Side-chain changes in a nanobody against a Kazal-like domain

The target is a Kazal-like domain-containing protein from Metatheria.

Target sequence: MMKSAILAFLALATSTWAFSDDNQAKVSQVKGTKINCSKYSMVQDNGLLCPRFFDPLCGSDGNDYSNECMLCASNLEKKQNIRKLHDGKCVQCPKEEQPLCTLELRLHCASDGIAYSNKCTFCNAVVKSRNRLTLKNYGAC

Starting nanobody, numbered sequentially rather than by an antibody scheme: EVQLVESGGGLVQAGESLRLSCAASGSLPGVFVMGWYRQPPGKQREGVAAILVNGATFYAESVKGRFAISKANAKNTVYLQMNSLRPEDTAVYYCKVEKRREDYWGQGTQVTVSS

Here is the predicted structure of the unmutated complex.
């Protein structure tokens, strides 16, 4: 996709617009997937009426949402474009590595393709990566 | 005032199917959500499926692909088709109508899935 960058660069053409800048040309790192909210749009005029049952997901804003409809409702009410990062609650990691981790087994499949044994081991890897590592899903990869 | 009457529960073996029905009596004007919740033995009540007035459906992850919610608009009746039942689906199933400021619950129907 070569949209406004094409027009601007063709007018001011520099070699630094450059072949290797395709990552920079109007591309922003968009985390998560867009949720189809159109199926919820037929609720009352001033907002969505959502089911109240708990089926949480993590939004691209780092907030937990009780279910998909609730994320859609927030987007509509606040005129935002929050995307879904994964099913289940967001993971809150401490700023520093923990020297000892619990023995509880709850797999965390990370963006590096490794399934960490629990939150503690996953968060240690997140800290070690300087917060570049993200959760793809709970459970196995 | 809304009254909810559930039917269709029972004892089945794993892999079998059941269909639950919930009829809402009384007037249900406006926008509402109808759905099913369940309470497994010794656990908290959890959502199973819901259907909006416009027909859009919502499912808990544990039942996606096995359960199907539907409604008969003219009867204010919601159905839960439960296929490929597992012992983990054993619970009291409750019908619920959700409005913005109030909820109505049925009395519940027992579903027991033996292995």
């Amino acid at each position: 996709m070569m949209k406004s960058a094409i027009l601007a660069f063709l007018a001011l053409a520099t070699s630094t617009w450059a072949f290797s800048d395709d990552n920079q040309a109007k591309v922003s790192q968009v985390k998560g997937t867009k949720i189809n909210c159109s199926k919820y749009s037929m609720v009352q005029d001033n907002g969505l009426l959502c089911p109240r049952f708990f089926d949480p997901l993590c939004g691209s804003d780092g907030n937990d949402y009780s279910n998909e409809c609730m994320l859609c409702a927030s987007n509509l009410e606040k005129k935002q474009n929050i995307r879904k990062l994964h099913d289940g609650k967001c993971v809150q990691c401490p700023k520093e590595e923990q020297p000892l981790c619990t023995l509880e087994l709850r797999l965390h499949c990370a963006s590096d393709g490794i399934a960490y044994s629990n939150k503690c081991t996953f968060c240690n890897a997140v800290v070690k990566s300087r917060n570049r590592l993200t959760l793809k899903n709970y459970g196995a990869c | 005032e809304v009254q909810l009457v559930e039917s269709g529960g029972g004892l089945v073996q794993a892999g079998e199917s059941l269909r639950l029905s919930c009829a809402a009596s009384g007037s249900l004007p406006g926008v509402f959500v109808m759905g099913w919740y369940r309470q497994p033995p010794g656990k908290q009540r959890e959502g199973v499926a819901a259907i909006l007035v416009n027909g859009a459906t919502f499912y808990a992850e544990s039942v996606k692909g096995r359960f199907a919610i539907s409604k008969a608009n003219a009867k204010n009746t919601v159905y839960l088709q439960m296929n490929s039942l597992r012992p983990e689906d054993t619970a009291v199933y409750y019908c619920k109508v959700e409005k913005r400021r109030e909820d109505y619950w049925g009395q519940g129907t027992q579903v027991t899935v033996s292995s």

All structures and binding outcomes here are computed predictions, not measurements.

Does the p.Glu98Tyr plus p.Arg101Gly variant hold the target more tightly than the starting nanobody, our first template? Prediction: seemingly not; its grip loosens. In the binder's CDR3 loop, Glu98 rests against target Arg52 and hydrogen-bonds to its backbone, while Arg101 only grazes it. The variant has no reliable placement; losing Glu98 is the likelier cause, though the changes come together.

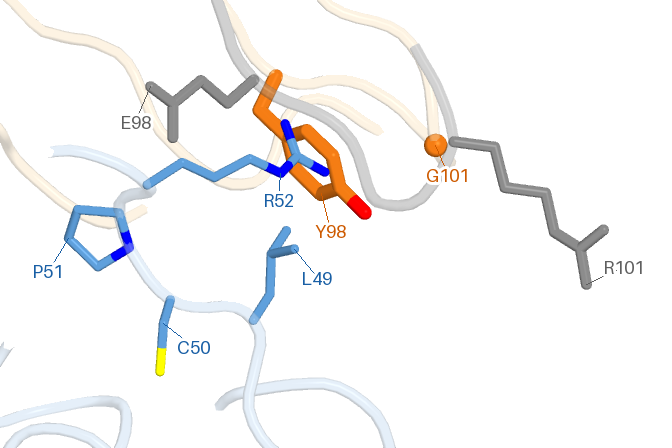
The p.Glu98Tyr and p.Arg101Gly changes overlaid on the template's pose near target Leu49 to Arg52, with old side chains gray, new ones orange and target residues blue. Each close-up shows one of several predicted models, with close polar atoms joined by dashes; the text goes by what most predictions agree on, which may be fewer bonds.

How does p.Phe58Ile, in CDR2, stack up against the template? Prediction: ahead of it. Phenylalanine lies against target Tyr40, Pro51 and Phe53. Isoleucine gives up Tyr40 but adds Asn67, Glu68 and Cys69, while binder Glu61 picks up target Asp55 and Asp87. A smaller hydrophobic side chain may let the binder settle differently. This variant becomes the template.

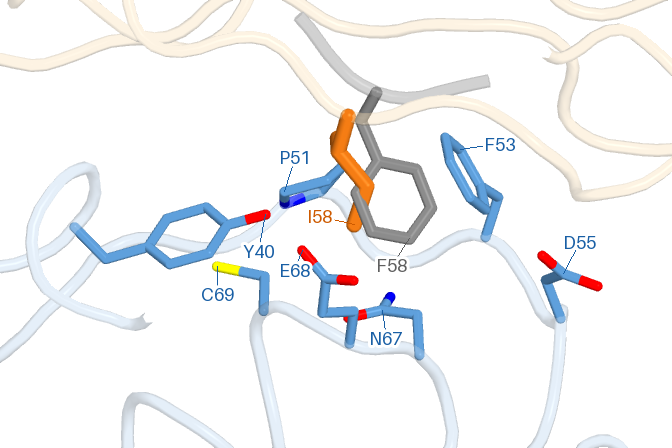
Here p.Phe58Ile appears with target Tyr40, Pro51, Phe53 and Asn67 to Cys69.

Does p.Leu52Gly with p.Thr57Ile outperform the template? Prediction: no, it underperforms badly. In CDR2, Leu52 touches target Tyr40, and Thr57's backbone hydrogen-bonds to target Lys39. No convincing complex emerges. Glycine removes a hydrophobic side chain and may loosen the loop, but either change could be responsible.

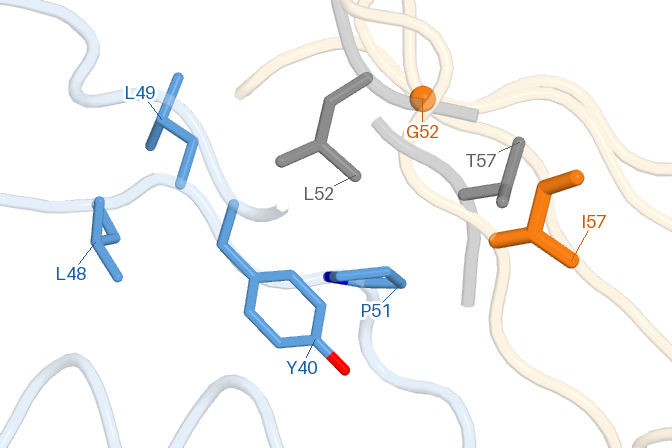
The p.Leu52Gly and p.Thr57Ile changes, with target Tyr40, Leu49 and Pro51.

How should p.Arg100Lys with p.Asp103Tyr, both in CDR3, be ranked? Prediction: about level with the template, which stays. Position 100 trades a hydrogen bond to target Asn46's backbone for contact with Gln44 and Leu49. Position 103 trades its salt bridge to target Arg52 for packing against it. Elsewhere, binder Phe32 gains contacts as Val31, Val33 and Tyr37 lose some, so the effects may cancel.

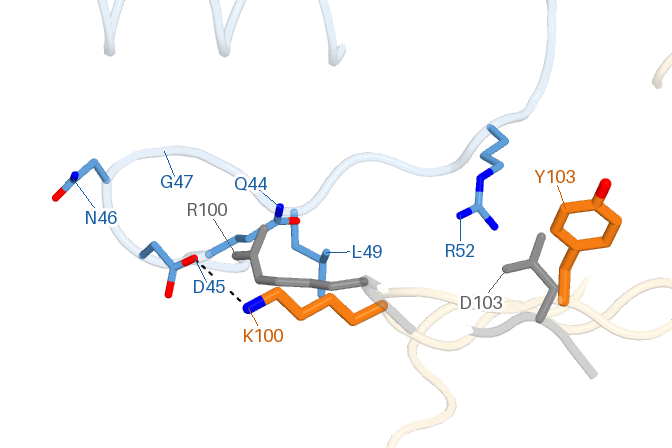
The p.Arg100Lys and p.Asp103Tyr changes, with target Gln44, Asn46, Leu49 and Arg52.

Does p.Tyr59Arg with p.Glu98Pro tighten the binder's hold? Prediction: seemingly not; it loosens sharply. Tyr59 in CDR2 only brushes target Phe53 and Asp55. The template's Glu98, however, nestles against target Pro51 and Arg52, gripping the latter by a salt bridge and a hydrogen bond to its backbone. Proline's side chain can form neither bond, and the variant's placement is uncertain.

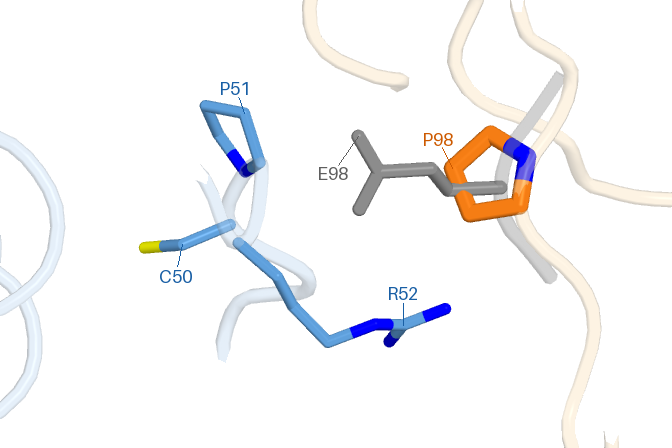
The p.Glu98Pro change on the template's pose, beside target Cys50, Pro51 and Arg52.

How does p.Glu98Arg compare with the template? Prediction: far behind, with no dependable docked arrangement. The change puts a positive charge where a negative one paired with target Arg52, so repulsion plausibly compounds the loss of the salt bridge.

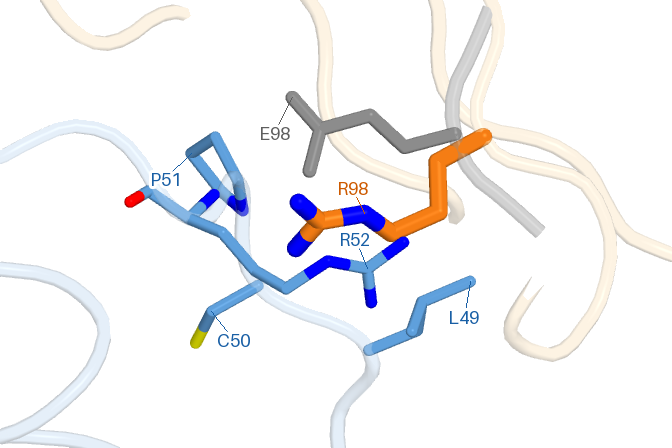
The p.Glu98Arg change on the template's pose, beside target Leu49 to Arg52.

Does p.Ile58Lys with p.Glu98Tyr beat the template? Prediction: no, it does much worse. Lysine brings charge to the hydrophobic patch around target Pro51 and Phe53, while tyrosine removes an acidic partner of target Arg52. Both could hurt, and there is no trustworthy structure to inspect.

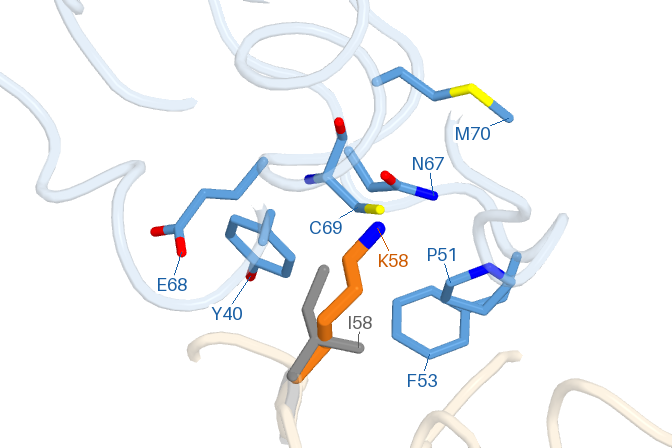
The p.Ile58Lys change on the template's pose, near target Pro51, Phe53 and Asn67.

Where does p.Ile58Pro rank? Prediction: far below the template. Isoleucine reaches from target Pro51 and Phe53 to the helix carrying Glu68 and Cys69, whereas the variant finds no clear seat. Proline is nonpolar too, but its ring probably lacks that reach and may distort the binder's backbone.

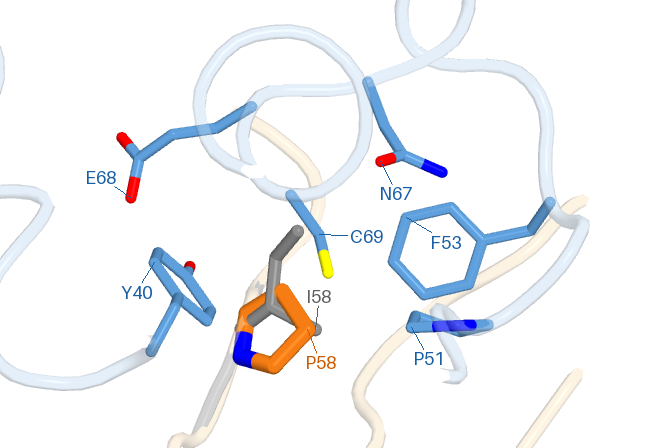
The p.Ile58Pro change on the template's pose, near target Pro51, Phe53 and Cys69.

Does p.Thr57Glu with p.Ile58Asp hold on more tightly? Prediction: seemingly not; the grip weakens. Binder Thr57 bonds to target Lys39 through its backbone, which glutamate could in principle preserve. A short, charged aspartate against target Pro51 and Phe53 looks more suspect, although the new contacts are uncertain.

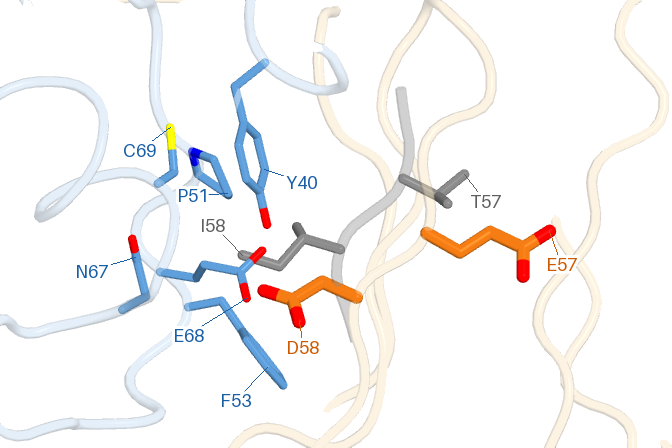
The p.Thr57Glu and p.Ile58Asp changes, with target Tyr40, Pro51 and Phe53.

How does p.Lys99Tyr, in CDR3, stack up? Prediction: far behind the template, without a credible binding position. Lys99 hydrogen-bonds to target Arg52 through its backbone, which tyrosine shares, so the contacts do not explain this loss.

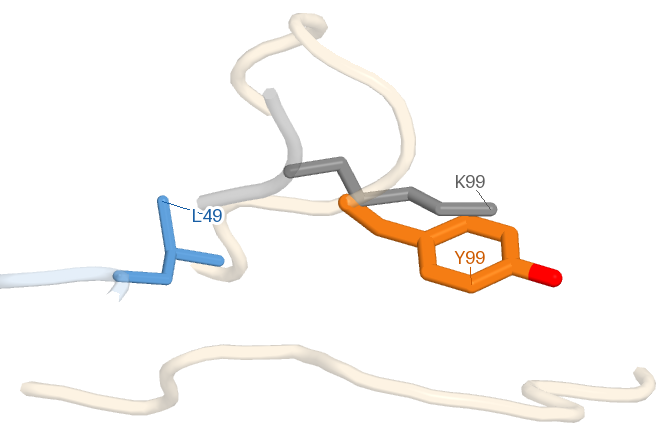
The p.Lys99Tyr change on the template's pose, with target Leu49.

Does p.Ile58Gln outperform the template? Prediction: no, it underperforms, and cannot be placed reliably. Glutamine is uncharged but polar, which suggests that the patch around target Pro51 and Phe53 prefers a hydrophobic partner, not merely a neutral one.

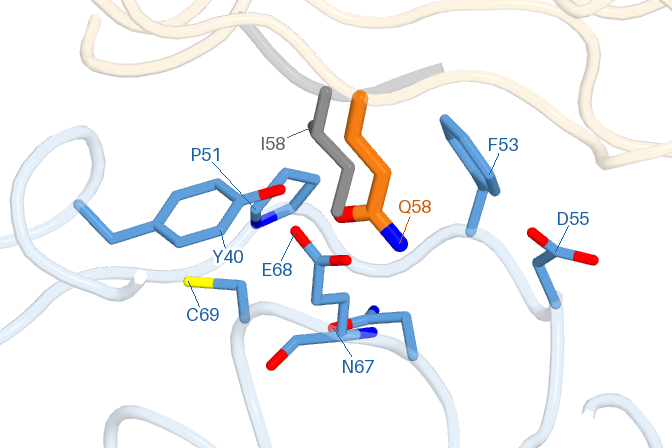
Here p.Ile58Gln appears with target Pro51, Phe53 and Asn67.

How should p.Glu98Pro alone be ranked? Prediction: far below the template, with no settled complex. Proline is damaging even without p.Tyr59Arg, probably because it removes the bonds to target Arg52 and constrains CDR3.

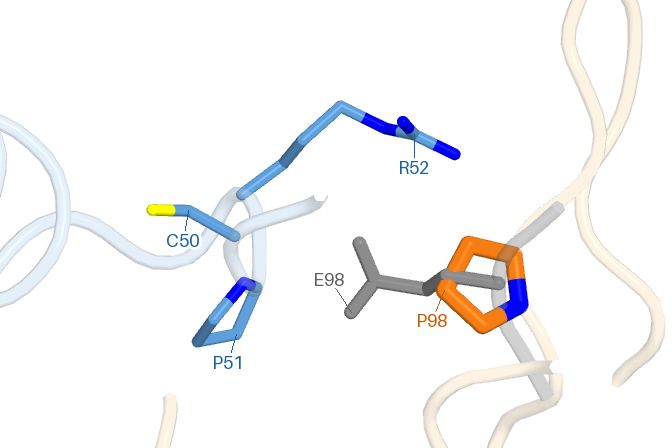
The p.Glu98Pro change on the template's pose, near target Pro51 and Arg52.

Does p.Ala56Val with p.Ile58Val grip the target more tightly? Prediction: seemingly yes. In CDR2, position 56 still touches target Lys39, while position 58 retains only target Phe53. Elsewhere, binder Phe32, Ala50 and Leu52 gain target Leu49, Phe53 and Pro51 respectively, as binder Val31, Val33 and Tyr37 lose contacts. This repacking may explain the gain, though neither change is tested alone. Both enter the template.

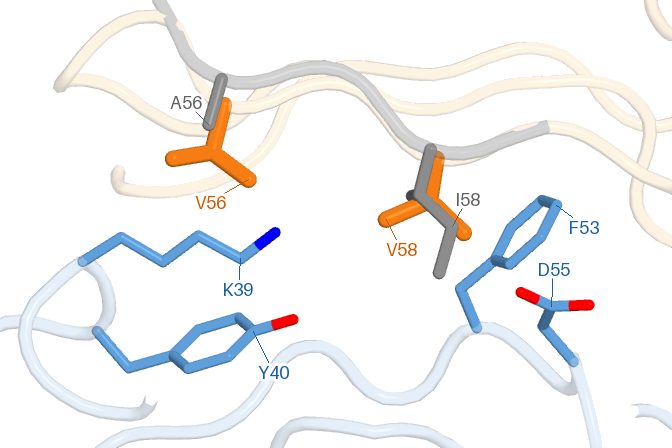
The p.Ala56Val and p.Ile58Val changes, with the old binder laid onto the new pose, near target Lys39 and Phe53.

How does p.Pro29Ser with p.Val58Phe compare? Prediction: ahead, making it the new template. Position 29 in CDR1 has no lasting target contact before or after. Phenylalanine extends position 58's reach from target Phe53 to Tyr40, Pro51 and Asn67. That aromatic packing may help, but phenylalanine lost to isoleucine earlier, so its value may depend on its surroundings, or serine may contribute indirectly.

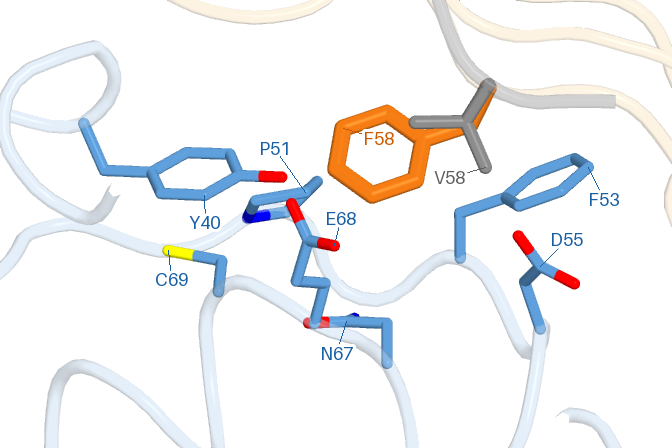
Here p.Val58Phe appears with target Tyr40, Pro51, Phe53 and Asn67.

Does p.Glu98Val with p.Asp103Ile outdo this template? Prediction: no, it falls far short. Both binder acids form salt bridges with target Arg52. Their hydrophobic replacements cannot balance that charge, which may be why no convincing complex forms.

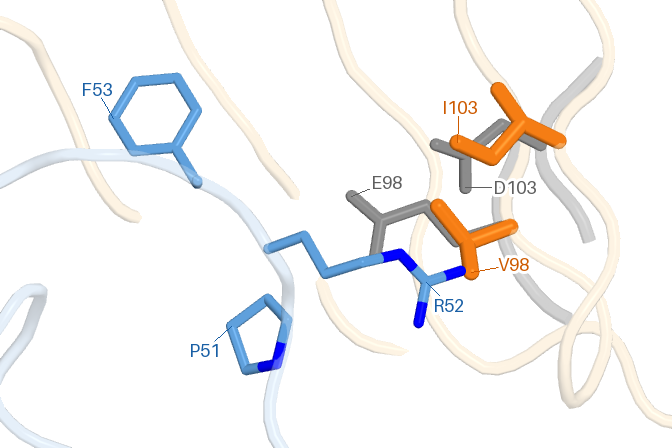
The p.Glu98Val and p.Asp103Ile changes on the template's pose, beside target Pro51, Arg52 and Phe53.

Where does p.Phe58Tyr with p.Arg100Glu rank? Prediction: below the template. Tyrosine keeps the ring's contacts, touches target Asp55, and adds hydrogen bonds to target Tyr40 and Cys69's backbone. Binder Glu100 still meets target Leu49 and Arg52 but loses arginine's salt bridge to target Asp45. The charge reversal may outweigh the new bonds, though the two effects are not separated.

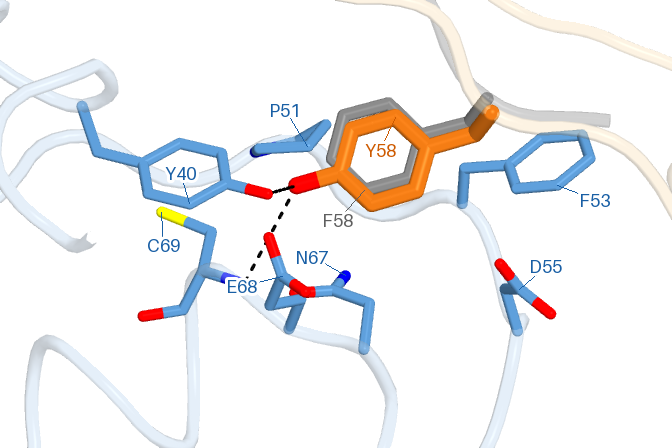
Here p.Phe58Tyr appears with target Tyr40, Phe53, Asp55 and Cys69.

The best design is the template that emerged from p.Pro29Ser with p.Val58Phe: EVQLVESGGGLVQAGESLRLSCAASGSLSGVFVMGWYRQPPGKQREGVAAILVNGVTFYAESVKGRFAISKANAKNTVYLQMNSLRPEDTAVYYCKVEKRREDYWGQGTQVTVSS

With position 58 back at phenylalanine, it differs from the start only by p.Pro29Ser and p.Ala56Val. Yet it is predicted to bind far better, with a confidently modelled interface.

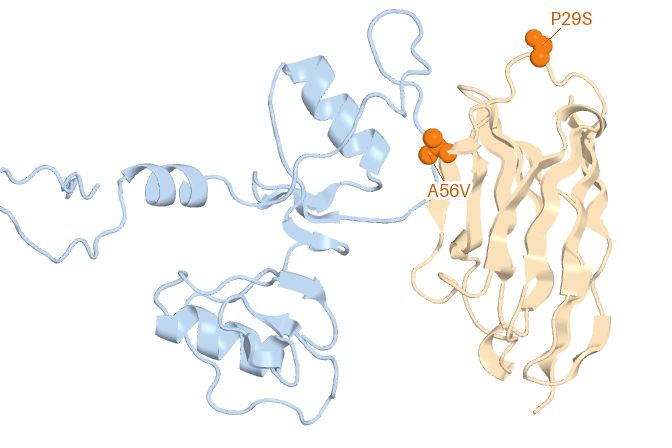
The final complex, with the target pale blue, the binder pale orange, and p.Pro29Ser and p.Ala56Val as orange spheres.

The predictions favor a CDR3 built around target Arg52. Binder Glu98 and Asp103 supply salt bridges, and the backbones of Lys99, Arg100 and Glu102 add hydrogen bonds. Every variant replacing Glu98 fares worse, whereas tyrosine is tolerated at 103 alongside Lys100. A positive side chain at 100, near target Asp45, also seems preferable.

They also favor hydrophobic cover for target Tyr40, Leu49, Pro51 and Phe53, supplied by binder Phe32, Val33, Tyr37, Ala50, Leu52 and position 58, with Val56 against target Lys39. Isoleucine, valine and phenylalanine at 58 each appear in an improved variant. The predictions argue against charge, glutamine or proline there, against tyrosine at 99, and against pairing glycine at 52 with isoleucine at 57.